Engineer: A histidine sits amid hydrophobic and charged side chains at the site on this target, a bacterial DUF4268 domain-containing protein.

The target is: MKDYAKVVIEKKGLSSLQESINIGKQVMEQKLAAYKKKIEKFEQARGMDTKTFTMLFNKGELGDNKEWIEWDHVANVANLLNRKIHDLENLKYEY

The starting minibinder is: SDDDDEEDKEEFVEAFLASLRLAGQPEAAEIFDNIYREAKEAIKKSGATTAASYLAERQEVKEAIRSELEANDIELDDDIEDEMEMAIALL

How do they meet?

Analyst: These structures and outcomes all come from a model's predictions, with nothing measured at the bench. That histidine is His73. Binder helix 1 runs from the target's Lys31 and Tyr35 past His73 to Val77 and Leu80. Helix 3 covers target Phe57, and helix 4 lies along Asn76, Leu80 and Arg83.

Engineer: What do the binder changes Asp8Leu and Leu90Asn do?

Analyst: Predicted binding is reduced. Leu8 reaches target Leu81 and Lys84 but gives up aspartate's salt bridge to Lys31 and hydrogen bond to Tyr35. Asn90's new bond to the target's Asn76 backbone apparently cannot compensate.

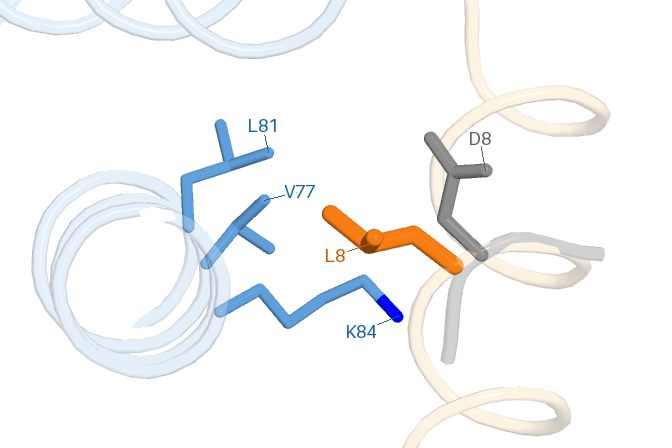
Asp8Leu near target Val77, Leu81 and Lys84, with old side chains gray, new ones orange and target residues blue. Throughout, dashed lines are the polar contacts of just the one model drawn; the text counts only contacts that most of the models share.

Engineer: Back on the starting design, what about Asp8Glu, Lys9Tyr, Glu11Leu and Asp77Leu?

Analyst: Predicted affinity falls sharply. Glu8 still pairs with target Lys31 but leaves Tyr35, Tyr9 loses lysine's hydrogen bond to His73, and Leu11 cannot pair with Lys31. Those polar losses may add up. Binder position 77 makes no lasting contact either way.

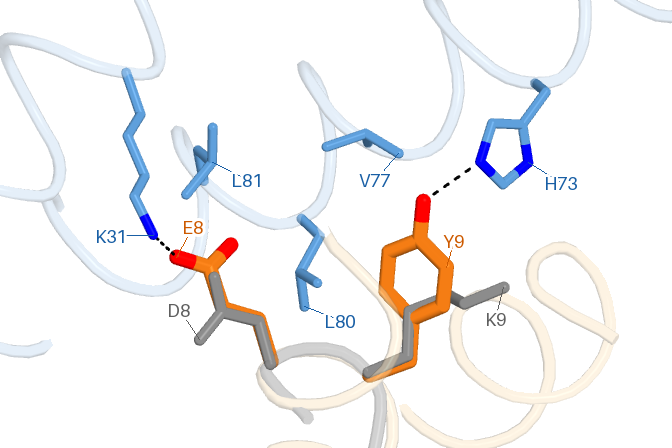
Asp8Glu and Lys9Tyr beside target Lys31, His73 and Val77.

Engineer: And Asp5Met, Ala51Arg, Arg58Ala and Leu90Tyr?

Analyst: That design is much less likely to bind, by the model, and has no reliable placement. Ala58 cannot keep the salt bridge to target Asp72, and Arg51 may crowd Phe57.

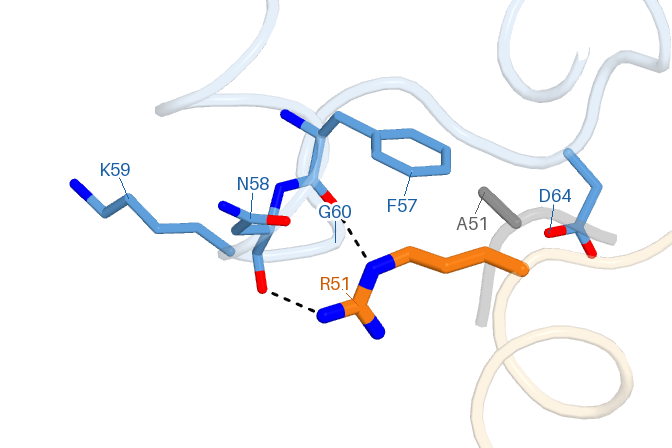
Ala51Arg near target Phe57, Asn58 and Asp64.

Engineer: How do Asp8Asn, Phe12Trp, Leu55Ile and Leu91Tyr fare?

Analyst: Predicted affinity is far lower. Asn8 keeps hydrogen bonds but lacks the charge to pair with target Lys31. Trp12, though bigger, loses Val77 and Leu81, Ile55 loses Asn58, and the binder's tail releases His73.

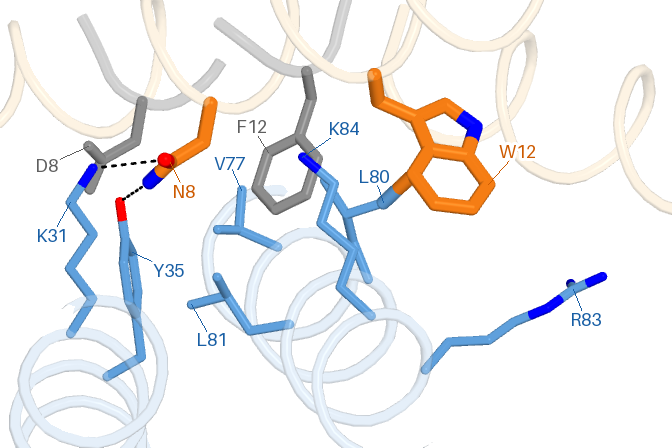
Phe12Trp and Asp8Asn near target Lys31, Tyr35, Leu80 and Lys84.

Engineer: What happens with Phe12Glu, Thr49Met, Leu55Asn and Met86Ala?

Analyst: Predicted affinity falls. Glu12 pairs with target Lys84 but abandons Val77 and Leu81, while Ala86 no longer reaches Arg83. Asn55 bonds to the Phe57 backbone, and Met49 only grazes Ile69. The new polar contacts seem a poor trade for lost packing.

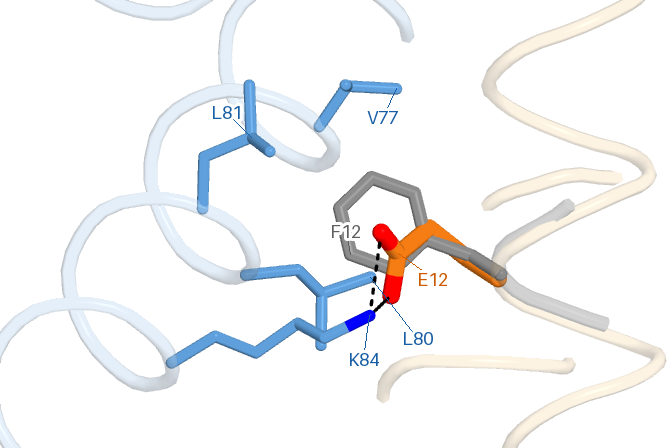
Phe12Glu beside target Val77, Leu80, Leu81 and Lys84.

Engineer: Ser1Ala with Thr50Ser?

Analyst: Predicted binding is essentially unchanged, so neither is kept. Both are modest swaps at the fringe, where Ala1 brushes target Lys38 and Ser50 brushes Asp64 and Ile69.

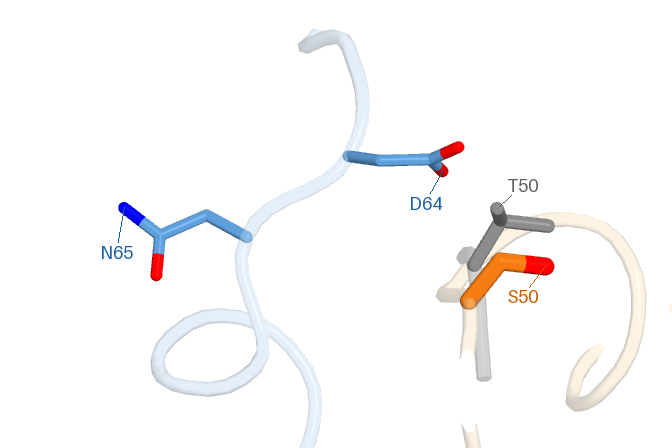
Thr50Ser near target Asp64 and Asn65.

Engineer: What about Glu11Asp and Asp79His?

Analyst: Predicted affinity holds about level, and the starting design stays. His79 just skims target Arg83. The shorter Asp11 loses its salt bridge to Lys31, which suggests that pairing is dispensable while binder Asp8 supplies another.

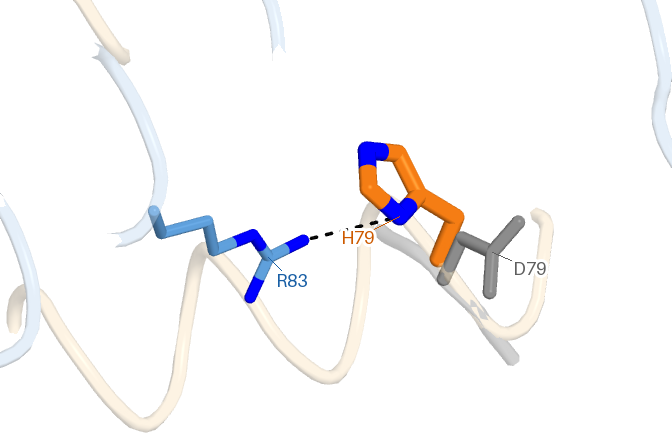
Asp79His beside target Arg83.

Engineer: And Tyr54Asp, Asp79Ser, Glu83Met and Leu90Lys?

Analyst: Predicted binding is greatly reduced, with no dependable pose. Binder Tyr54 normally rests on target Phe57 and Ile69, and Leu90 on Leu80. Putting charges against those hydrophobic surfaces is a likelier cause than the other changes, at positions with no firm contact.

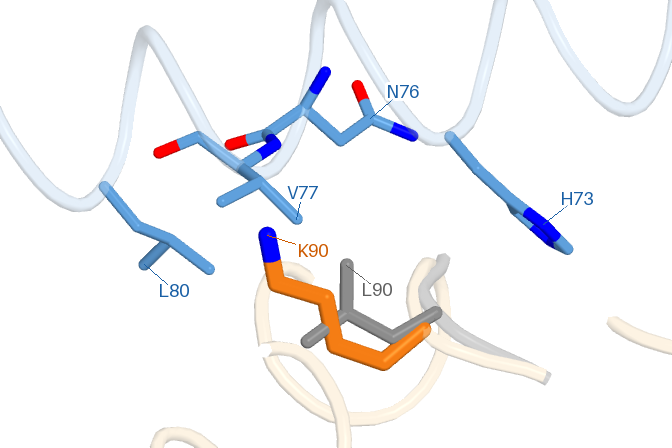
Leu90Lys, overlaid on the earlier pose, near target Asn76, Val77 and Leu80.

Engineer: What comes of Glu27Ala, Ala51Ser, Leu55Val and Ala89Lys?

Analyst: Predicted binding is improved, making this the best design so far. Ser51 stays against target Phe57 and adds a hydrogen bond to the Leu62 backbone, while binder Thr49 now bonds to Asp64 and Asn65. Val55 preserves leucine's contacts, Lys89 adds packing against target Asn76, and Ala27 stays off the interface. Binder Tyr54 loses its bond to His73. A firmer hold on the target's loop may explain the gain, though no change is tested alone.

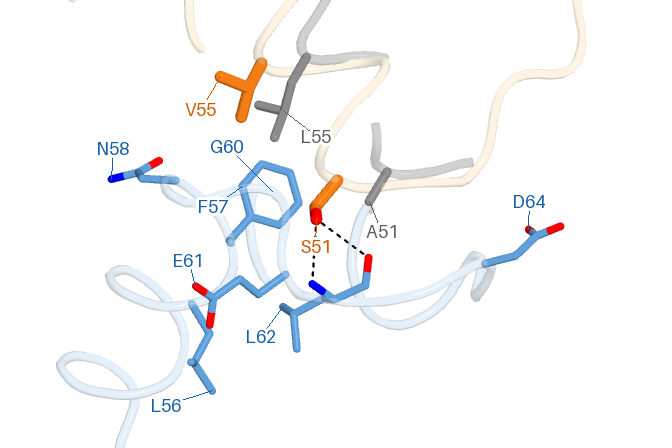
Ala51Ser and Leu55Val beside target Phe57, Asn58 and Leu62.

Engineer: Building on that, Glu11Pro, Phe12Tyr, Thr50Trp and Ser51Glu?

Analyst: Predicted affinity drops steeply, and the model cannot place the binder with confidence. Proline may disrupt helix 1, while Trp50 and Glu51 bring bulk and charge to the target's loop around Asp64.

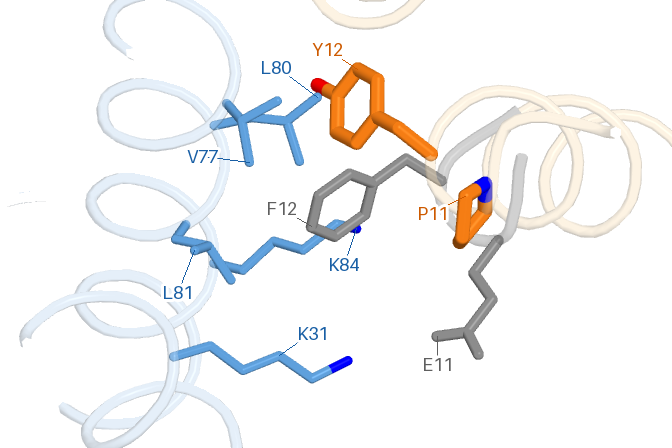
Phe12Tyr and Glu11Pro, overlaid on the earlier pose, near target Lys31, Val77 and Leu80.

Engineer: How about Phe12Gln with Ser51Tyr?

Analyst: By the model, this is far less likely to bind. Gln12 bonds to target Lys84 but leaves Val77 and Leu81. Tyr51 makes new contacts with the target's loop, yet the bond to Leu62 and binder Thr49's bonds disappear, perhaps displaced by the ring.

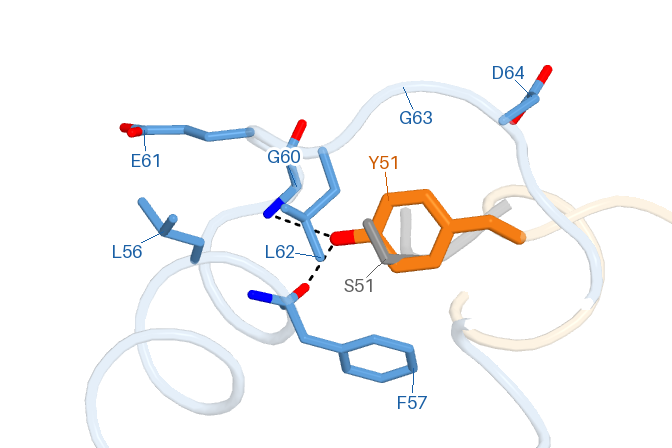
Ser51Tyr among target Phe57, Gly60 and Leu62.

Engineer: Lys9Ile, Phe12Tyr, Arg58Glu and Met86Glu?

Analyst: Predicted binding is severely reduced, leaving the pose uncertain. Glu58 would face target Asp72 with a like charge, Glu86 would put charge against Leu80, and Ile9 cannot hydrogen-bond to His73. Any of these could contribute.

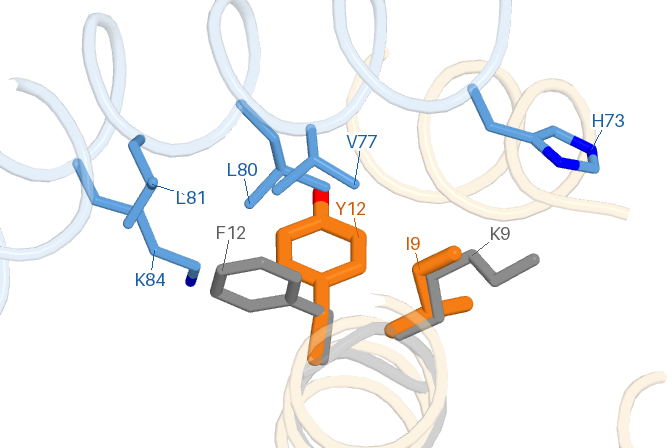
Phe12Tyr and Lys9Ile, overlaid on the earlier pose, near target His73, Val77 and Leu80.

Engineer: What do Asp8Val, Glu11Leu, Ser51Ala and Leu90Phe give?

Analyst: Predicted affinity is much lower. Both Val8 and Leu11 give up salt bridges to target Lys31, and Ala51 lacks the hydroxyl to bond with Leu62. Phe90 spreads over Asn76, Val77 and Leu80, apparently without offsetting those losses.

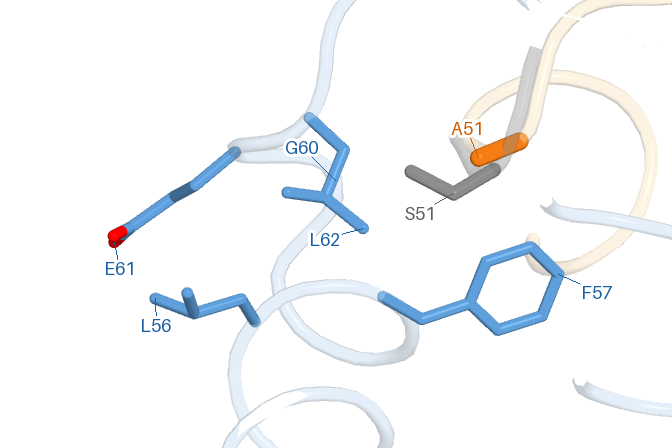
Ser51Ala beside target Phe57 and Leu62.

Engineer: And Asp5Leu with Phe12Leu?

Analyst: Predicted affinity rises, and this becomes the best design so far. Binder Asp5 has a salt bridge to target Lys38 and a hydrogen bond to Tyr35, but sits near the like-charged Glu70. Leu5 instead nestles against Tyr35, His73, Val74 and Val77. Leu12 loses Leu81 but keeps Val77, Leu80 and Lys84. Burying hydrophobic surface and relieving repulsion plausibly help, though the two changes cannot be separated.

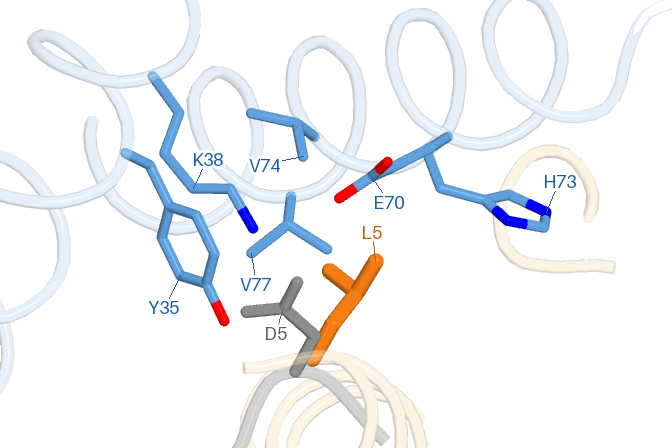
Asp5Leu among target Tyr35, Glu70, His73, Val74 and Val77.

Engineer: From there, Leu5Arg, Glu11Gln, Ser51Asp and Arg58Glu?

Analyst: Predicted affinity plunges, and no trustworthy pose emerges. Arg5 would push a charge into the patch leucine covers, and Glu58 again risks repelling target Asp72.

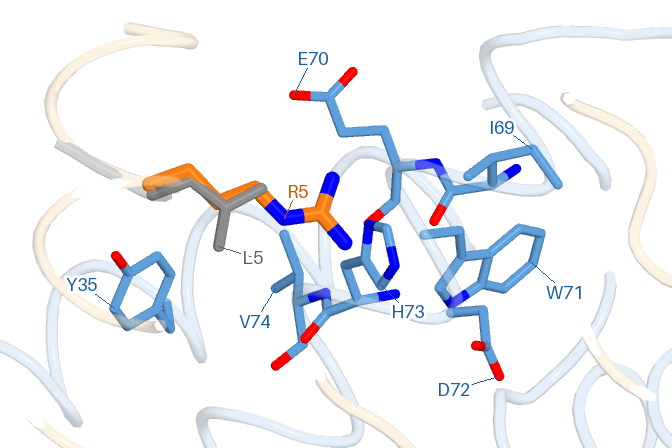
Leu5Arg, overlaid on the earlier pose, near target Tyr35, His73 and Val74.

Engineer: What about Leu12Lys and Glu83Lys?

Analyst: The design is much less likely to bind, by the model, which finds no convincing placement. Lys83 might have relieved repulsion from target Asp87, so suspicion falls on Lys12, which would carry positive charge to Val77 and Leu80, beside Lys84.

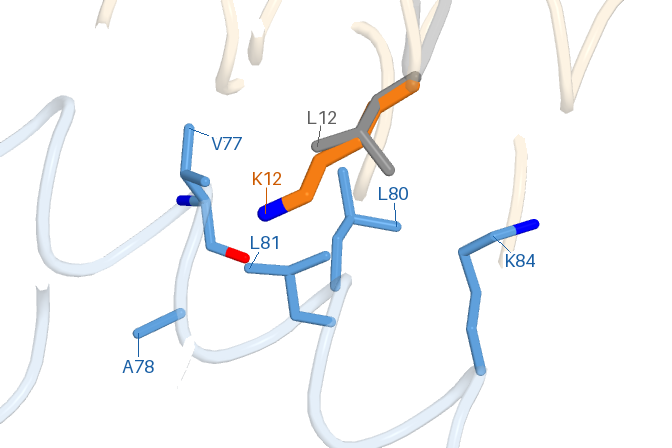
Leu12Lys, overlaid on the earlier pose, near target Val77, Leu80 and Lys84.

Engineer: Leu5Met with Ala52Gly?

Analyst: Predicted binding is about the same, and neither is adopted. Met5 covers the same target residues as leucine, suggesting either hydrophobic chain fits. Gly52 loosens contact with target Gly60 at little apparent cost.

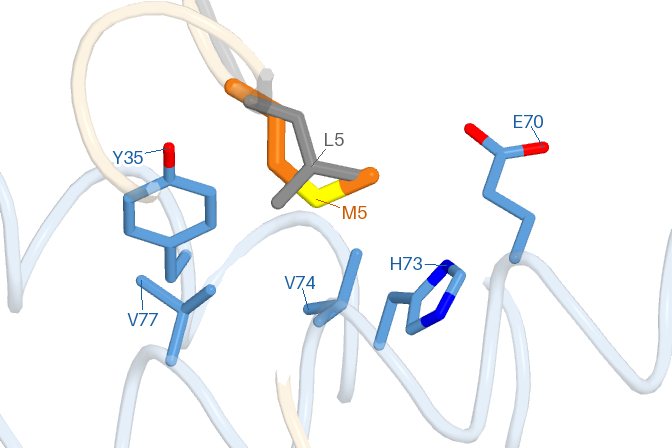
Leu5Met among target Tyr35, His73, Val74 and Val77.

Engineer: And Asp2Tyr, Asp4Gly, Asp8Glu and Asp82Ile?

Analyst: Predicted affinity barely moves, so these are not kept. Tyr2 and Ile82 add packing against target Lys38 and Arg83, and Gly4 remains peripheral. Glu8 retains the Lys31 salt bridge without the Tyr35 hydrogen bond, hinting that the charge matters more.

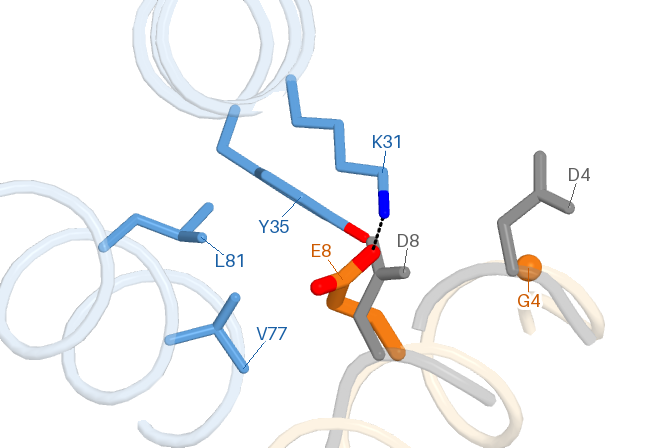
Asp8Glu and Asp4Gly near target Lys31 and Tyr35.

Engineer: Which design is best overall?

Analyst: The one carrying Asp5Leu, Phe12Leu, Glu27Ala, Ala51Ser, Leu55Val and Ala89Lys. Its predicted affinity is far higher than at the start, and its interface is confidently modelled.

Its sequence is: SDDDLEEDKEELVEAFLASLRLAGQPAAAEIFDNIYREAKEAIKKSGATTSASYVAERQEVKEAIRSELEANDIELDDDIEDEMEMAIKLL

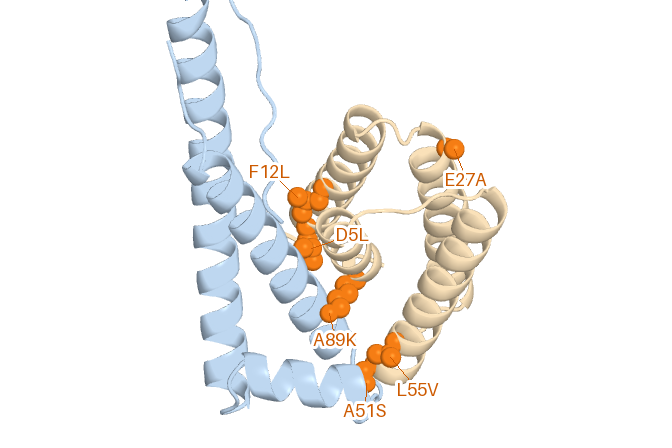
The final complex, with the target pale blue, the binder pale orange and side chains differing from the start as orange spheres.

Engineer: So what does this target want from a binder?

Analyst: The predictions favor hydrophobic side chains along the target's helical face: leucine or methionine at binder position 5, against Tyr35 and Val74, with Leu12, Met86 and Leu90 around Leu80. Target Phe57 suits the binder's Tyr54 and Val55, with a small hydrogen-bond donor, Ser51, reaching the neighboring loop. Around that packing, they favor an acid at binder position 8 for Lys31, Lys9 for His73 and Arg58 for Asp72.

They disfavor polar or larger replacements at binder position 12, bulk or charge at 51, charge at 54, and losing the charge at 8 or 58. Because these changes come in groups, each preference remains an inference.